Q: An arginine stands at the centre of this site, on a strand of an ArsR family transcriptional regulator from bacteria, with a second arginine, a tyrosine and two lysines right after it. What follows concerns an antibody Fv placed against that patch. Both the structures and the outcomes here are computed, by modelling each interface and scoring the model; nothing is measured.
The target sequence is MEEIFRALSSNIRLKILEYIADESRTVSDIVKRFSLTQPTISHHLKVLKKVGLIVERRYKKWVYYGLNHELFDNVKGFLEKLFKKGR
The starting heavy and light chains are VH: EVQLVQSGAEVKKPGDSLKISCKGSGYTFTNYVVGWVRQKPGKGLEWMGIILPYINLIRYSPSSLGQVSISVDKSISTAYLQWSSLKASDTAMYYCARLLRNPELGRDTGVPEYWGQGTLVTVSS VL: QSVLTQPPSVSAAPGQKVTISCSGSNSNIGADDVSWYQQLPETAPKLLIYENNKRPSGIPDRFSGSKSGTSATLGITGLQTGDEADYYCGTDDDSSDSYVFGTGTKVTVL

A: Residues are numbered sequentially along each chain as shown, not by an antibody scheme. The central arginine is target Arg57, followed by Arg58, Tyr59, Lys60 and Lys61. The starting design is the first template, and each step is judged against the template of the moment.

Q: The first step pairs heavy-chain D108T with light-chain D92R. Heavy-chain Asp108, in CDR-H3, has a salt bridge to target Arg57, backbone-to-backbone hydrogen bonds with Arg58 and Lys60, and contact with Tyr59. Light-chain Asp92, in CDR-L3, lies against Lys60 and forms a salt bridge with it. How does affinity compare with the template?

A: It is predicted to be much lower, so the template stays. The model finds no trustworthy placement, and new contacts can't be read. A likely reason is charge: threonine gives up a negative charge, and arginine sets a positive one near a lysine. The pair can't be split.

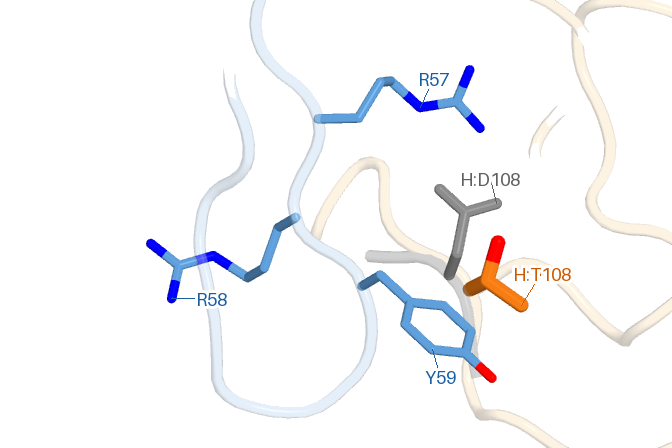
Heavy-chain D108T laid onto the earlier design's pose, old side chain gray, new one orange, with target Arg57, Arg58 and Tyr59 in blue. Here and below, any dashes link polar atoms that lie close in one sampled model; the description keeps to bonds found in a majority of the models.

Q: Next come heavy-chain I50M and light-chain D32K. Heavy-chain Ile50, in CDR-H2, packs against target Tyr59; light-chain Asp32, in CDR-L1, has a salt bridge to Lys61. Which way does affinity move?

A: Sharply downward, by prediction, and the template is kept. Again no reliable pose emerges. Lysine opposite target Lys61 probably swaps attraction for repulsion; methionine is still greasy, so its part is harder to judge.

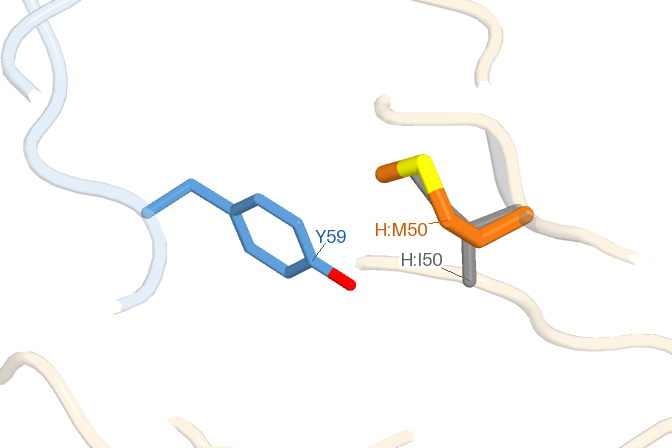
Heavy-chain I50M laid onto the earlier design's pose, beside target Tyr59.

Q: Now heavy-chain Y54E with heavy-chain G106Q. Tyr54, in CDR-H2, packs on target Val55, while Gly106, in CDR-H3, just grazes Arg58. Claim: this variant binds better than the template. Agree?

A: Agree; the prediction favors it, and it becomes the new template. Glu54 still packs on target Val55 and adds a salt bridge to Arg57, a natural match of opposite charges. Gln106 makes no more of Arg58 than glycine did. There are costs: heavy-chain Asn31 loses its side-chain hydrogen bond to Arg57 but keeps the backbone one, and heavy-chain Asn56 loses its backbone pairing with Ser24. Glu54 is the likelier source of the gain, though the two swaps are not tested apart.

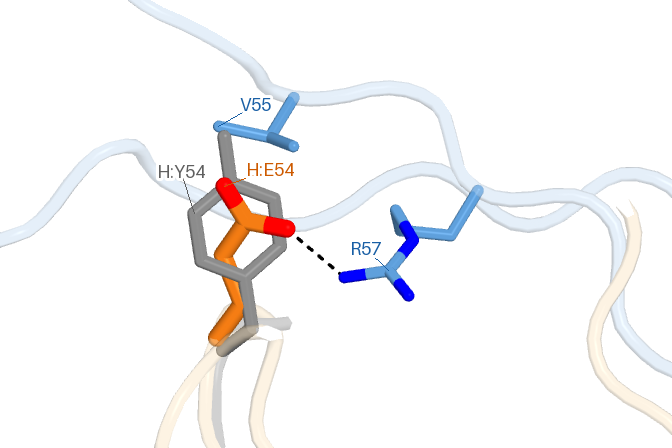
Heavy-chain Y54E with target Val55 and Arg57.

Q: The next step takes heavy-chain D108E and light-chain Y99F. Asp108 has the contacts already described; light-chain Tyr99, in CDR-L3, only brushes target Lys60. What is the effect on the bound state?

A: It is predicted to be destabilised, and the template holds. Yet Glu108 keeps the salt bridge to target Arg57, the backbone bonds with Arg58 and Lys60, and the packing on Tyr59, and Phe99 still only brushes Lys60. The contacts don't explain the loss.

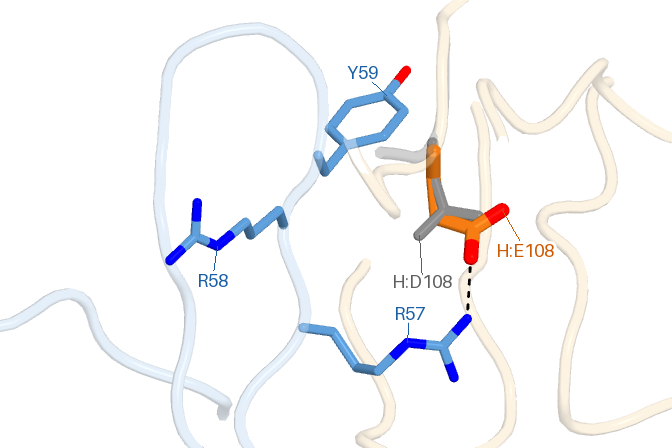
Heavy-chain D108E with target Arg57, Arg58 and Tyr59.

Q: Then heavy-chain E54W with heavy-chain R59E, both in CDR-H2. Glu54 packs on target Val55 and pairs with Arg57; heavy-chain Arg59 packs on Tyr64. Does the binder bind better?

A: No, far worse by prediction, so the template is unchanged. The model settles on no dependable pose. Tryptophan has no charge to offer target Arg57, which may be part of the trouble; the share due to R59E is unknown.

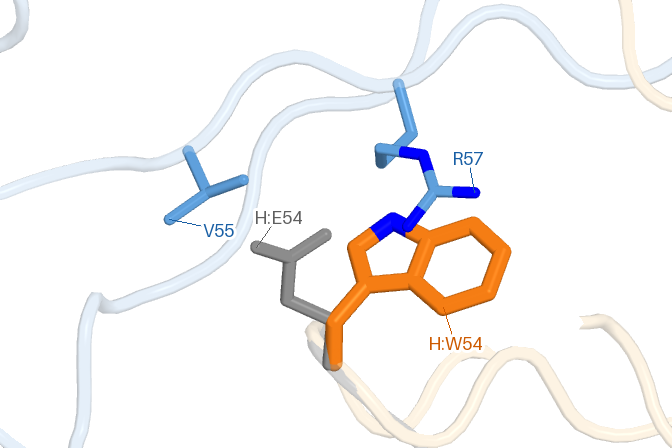
Heavy-chain E54W laid onto the earlier design's pose, near target Val55 and Arg57.

Q: What about heavy-chain R59Y, light-chain D92W and light-chain S98Y together? Heavy-chain Arg59 packs on target Tyr64, light-chain Asp92 packs on and pairs with Lys60, and light-chain Ser98, in CDR-L3, touches Lys60 only lightly. How does affinity compare?

A: Much lower than the template's, the prediction says, and the template remains. No pose is firm enough to read. Losing the acid that faces target Lys60 is a plausible contributor, but three swaps arrive at once.

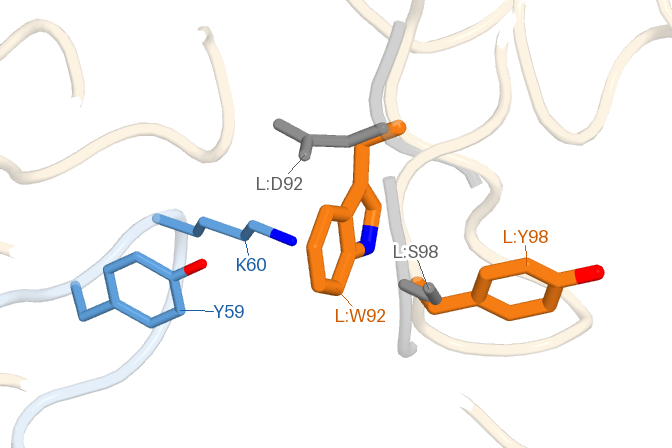
Light-chain D92W and S98Y laid onto the earlier design's pose, near target Tyr59 and Lys60.

Q: The next three are heavy-chain L52G, N56H and L99F. Leu52, in CDR-H2, packs on target Arg57; Asn56, in the same loop, lightly touches Asp22 and Ser24; Leu99, in CDR-H3, lightly touches Tyr59. In which direction does affinity go?

A: Steeply down, as predicted, and the template stays. Gly52 has no steady contact, probably because it has no side chain to lay against target Arg57. His56 packs on Glu23 and regains backbone pairing with Ser24, while Phe99 touches Tyr59 as lightly as before. Heavy-chain Ile55 picks up Tyr65 and heavy-chain Arg59 picks up Tyr59, but Glu54 no longer packs on Val55. The added contacts evidently don't compensate.

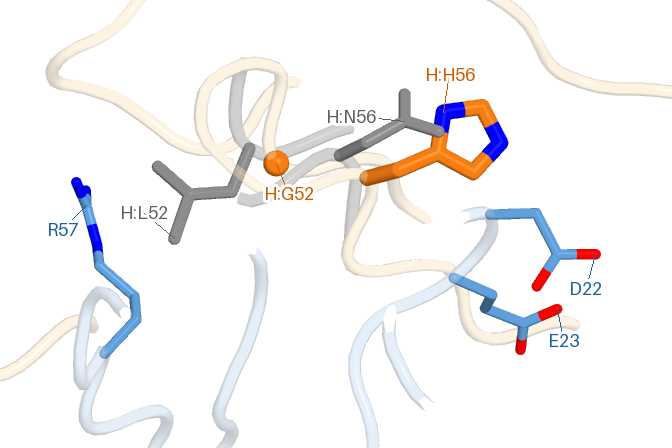
Heavy-chain N56H and L52G with target Asp22, Glu23 and Arg57.

Q: Consider heavy-chain I50S and L57Y. Ile50 packs on target Tyr59, and Leu57, also in CDR-H2, packs on both Tyr59 and Tyr64. Claim: this variant is the better binder. Agree or disagree?

A: Disagree; it is predicted to bind far worse, and the template is retained. Ser50 has no steady contact. Tyr57 packs on target Ser24 and Tyr64, with a hydrogen bond to Tyr64, but leaves Tyr59. Heavy-chain Val33 also loses Tyr59, Ile55 loses Tyr64, and Asp108 loses its backbone bond with Lys60. New light-chain contacts, Asp92 to Tyr59 and Asp94 to Lys60, don't make up for this. Small, polar serine is likely a poor stand-in for isoleucine against an aromatic ring.

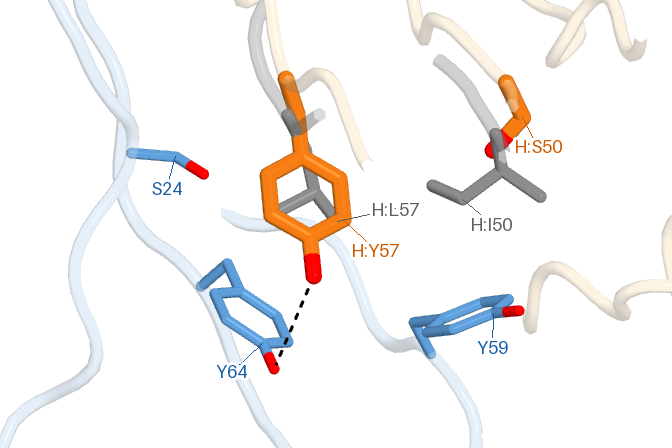
Heavy-chain L57Y and I50S with target Ser24, Tyr59 and Tyr64.

Q: Another CDR-H3 set is heavy-chain L99A, R107E and D108F. Leu99 lightly touches target Tyr59, Arg107 packs on Arg58 and Lys60, and Asp108 is as before. How is the bound state affected?

A: It is destabilised in the prediction, and the template stands. Ala99 has no steady contact, and Glu107 keeps Arg58 but leaves Lys60. Phe108 packs on target Arg57 and Tyr59 and keeps the backbone bonds with Arg58 and Lys60, but, being uncharged, it cannot keep the salt bridge. Light-chain Asp97 gains one with Lys60, while heavy-chain Asn31, Glu54 and Ile55 each lose a contact. The lost charge pair is a reasonable suspect, not a proven one.

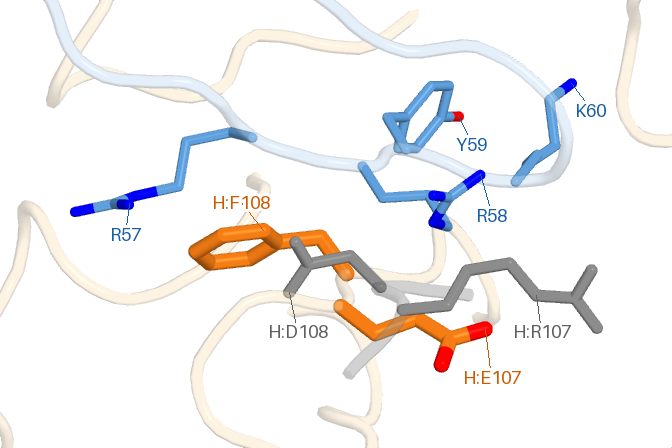
Heavy-chain D108F and R107E with target Arg57, Arg58, Tyr59 and Lys60.

Q: Heavy-chain R107K, D108E and G110H come next. Arg107 and Asp108 have the roles just given, and Gly110, in CDR-H3, slightly touches target Tyr59 and Lys60. Does binding improve?

A: No, it is predicted to be far worse; the template carries on. With no dependable pose, the contacts can't say why. Both R107K and D108E preserve charge, so charge alone is not an obvious explanation.

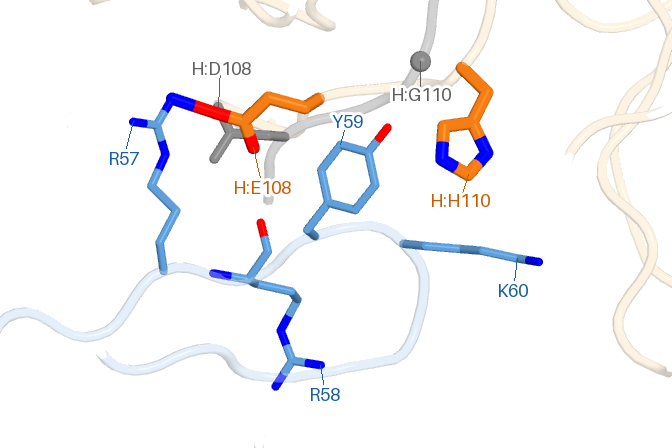
Heavy-chain D108E and G110H with target Arg57, Arg58, Tyr59 and Lys60.

Q: Now heavy-chain L99N and P103E with light-chain D32N. Leu99 lightly touches target Tyr59, Pro103, in CDR-H3, has no steady contact, and light-chain Asp32 has its salt bridge to Lys61. How does affinity compare?

A: Higher than the template's, by prediction, so this becomes the new template. Light-chain Asn32 replaces the salt bridge with a hydrogen bond to target Lys61, which suits a polar side chain. Light-chain Ala31 adds a backbone hydrogen bond to Lys61, and light-chain Asp97 a salt bridge to Lys60. Neither Asn99 nor Glu103 has steady contact. Which swap drives the gain is not isolated.

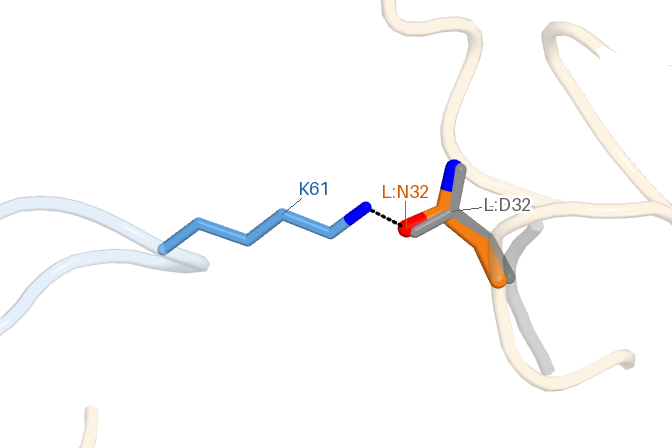
Light-chain D32N with target Lys61.

Q: Next are heavy-chain V33F, I50F and L52E. Val33, in CDR-H1, and Ile50 pack on target Tyr59; Leu52 packs on Arg57. Where does affinity head?

A: Far downward, the prediction says, and the template is kept. Both phenylalanines still pack on target Tyr59, and Glu52 packs on and pairs with Arg57. But Glu54 loses its own salt bridge there, so the new acid seems to replace a charge pair rather than add one. Leu57 also leaves Tyr59, and Asn31's backbone bond to Arg57 gives way to one from Thr30.

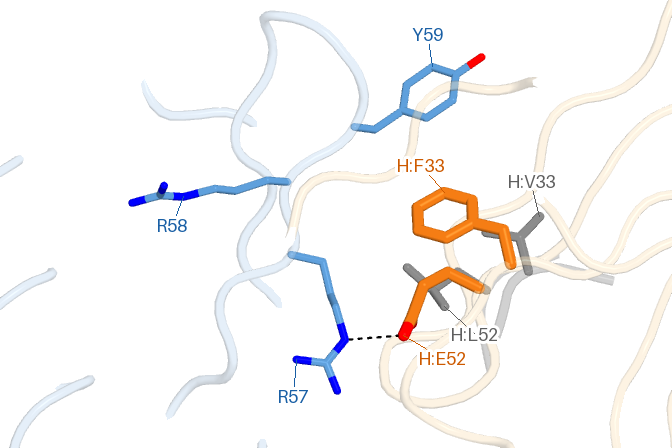
Heavy-chain V33F and L52E with target Arg57, Arg58 and Tyr59.

Q: Then heavy-chain I55T and light-chain N32S. Heavy-chain Ile55, in CDR-H2, packs across target Ser24, Val55, Arg57, Tyr64 and Gly66; light-chain Asn32 hydrogen-bonds to Lys61. Claim: the pair beats the template. Agree?

A: Disagree; it is predicted to be far worse, and the template stays. Thr55 reaches only target Val55 and Arg57, Ser32 has no steady contact, and Glu54 stops packing on Val55. Threonine's smaller greasy surface probably covers too little.

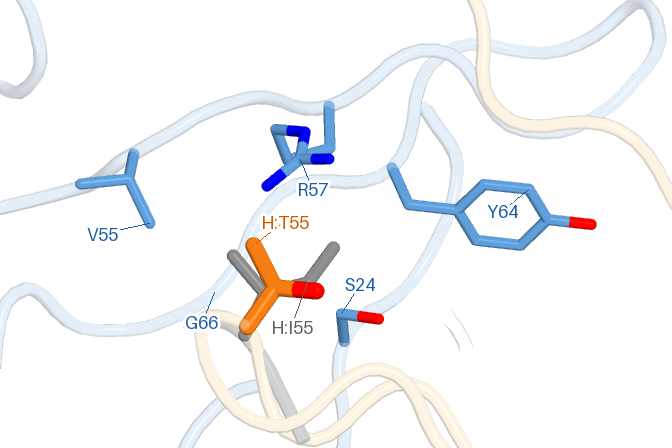
Heavy-chain I55T with target Ser24, Val55, Arg57, Tyr64 and Gly66.

Q: Heavy-chain E54D, R107E and D108F follow. Glu54 packs on target Val55 and pairs with Arg57, Arg107 packs on Arg58 and Lys60 despite sharing Arg58's charge, and Asp108 still bonds to Arg57. What happens to the bound state?

A: It is predicted to be destabilised, leaving the template in place. Asp54 keeps the salt bridge but not target Val55, perhaps because its side chain is shorter. Glu107 again leaves Lys60, and Phe108 again trades its salt bridge for packing on Arg57. Heavy-chain Arg59 gains a salt bridge to Glu23, and Arg101 no longer crowds Arg57 with like charge, yet the whole still falls short.

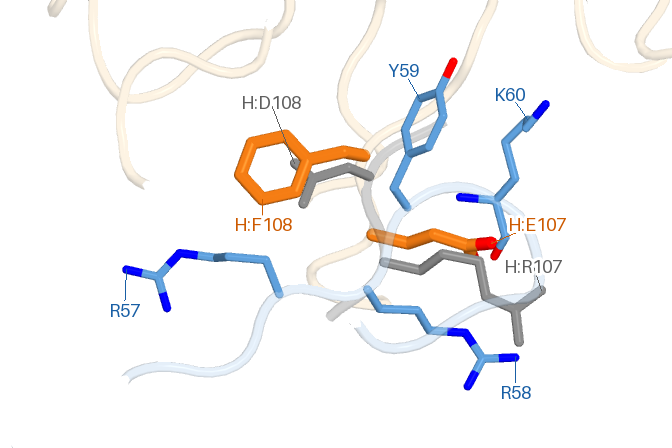
Heavy-chain D108F and R107E with target Arg57, Arg58, Tyr59 and Lys60.

Q: And heavy-chain V33S with L105Q? Val33 packs on target Tyr59, and Leu105, in CDR-H3, lightly touches Arg58. Is binding better?

A: No, worse by prediction, and the template is unchanged. Ser33 merely grazes target Tyr59, as fits a smaller, more polar side chain, while Gln105 touches Arg58 as lightly as leucine did. The salt bridges from heavy-chain Asp108 to Arg57 and light-chain Asp97 to Lys60 also disappear.

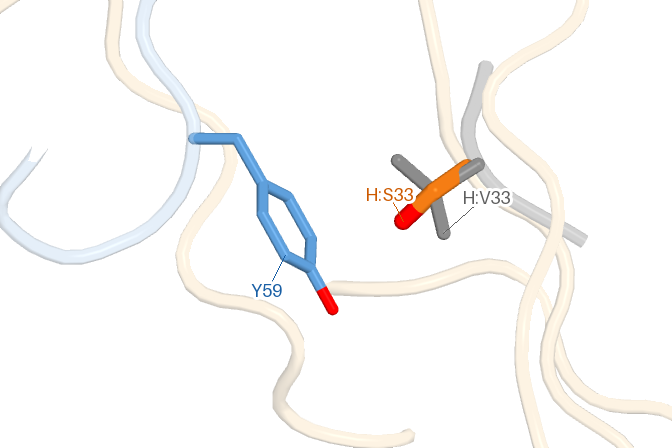
Heavy-chain V33S with target Tyr59.

Q: Which design finishes as the overall best?

A: The one carrying heavy-chain Y54E, G106Q, L99N and P103E plus light-chain D32N, predicted to bind far better than the start.
Its heavy and light chains are VH: EVQLVQSGAEVKKPGDSLKISCKGSGYTFTNYVVGWVRQKPGKGLEWMGIILPEINLIRYSPSSLGQVSISVDKSISTAYLQWSSLKASDTAMYYCARNLRNEELQRDTGVPEYWGQGTLVTVSS VL: QSVLTQPPSVSAAPGQKVTISCSGSNSNIGANDVSWYQQLPETAPKLLIYENNKRPSGIPDRFSGSKSGTSATLGITGLQTGDEADYYCGTDDDSSDSYVFGTGTKVTVL

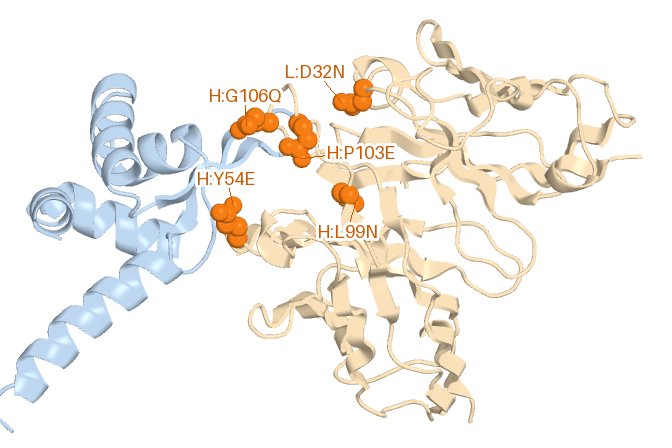
The whole final complex, target pale blue and binder pale orange, with side chains that differ from the start as orange spheres.

Q: So what does this target want from a binder?

A: The predictions favor acids facing its basic stretch. Heavy-chain Asp108 and Glu54 both pair with target Arg57. At 108, threonine, glutamate and phenylalanine all come out worse, always alongside other swaps; at 54, glutamate is favored over the starting tyrosine, and tryptophan and aspartate fare worse in combination. On the light chain, Asp92, Asp94 and Asp97 face Lys60 and Lys61, and position 32 seems to suit asparagine, with lysine and serine in losing sets.

Around that charge, CDR-H2 and CDR-H1 need greasy side chains of the right size: Val33 and Ile50 on target Tyr59, Leu52 on Arg57, Leu57 on Tyr59 and Tyr64, and Ile55 across the strand. Shrinking them or making them polar tends to lose contact, and phenylalanine at 33 and 50 doesn't help in the one set that tries it. Best avoided are added positive charge facing the lysines, and the loss of acids already paired with Arg57. Because most swaps travel together, these are leanings, not proofs, and whether any of these designs really binds is unknown.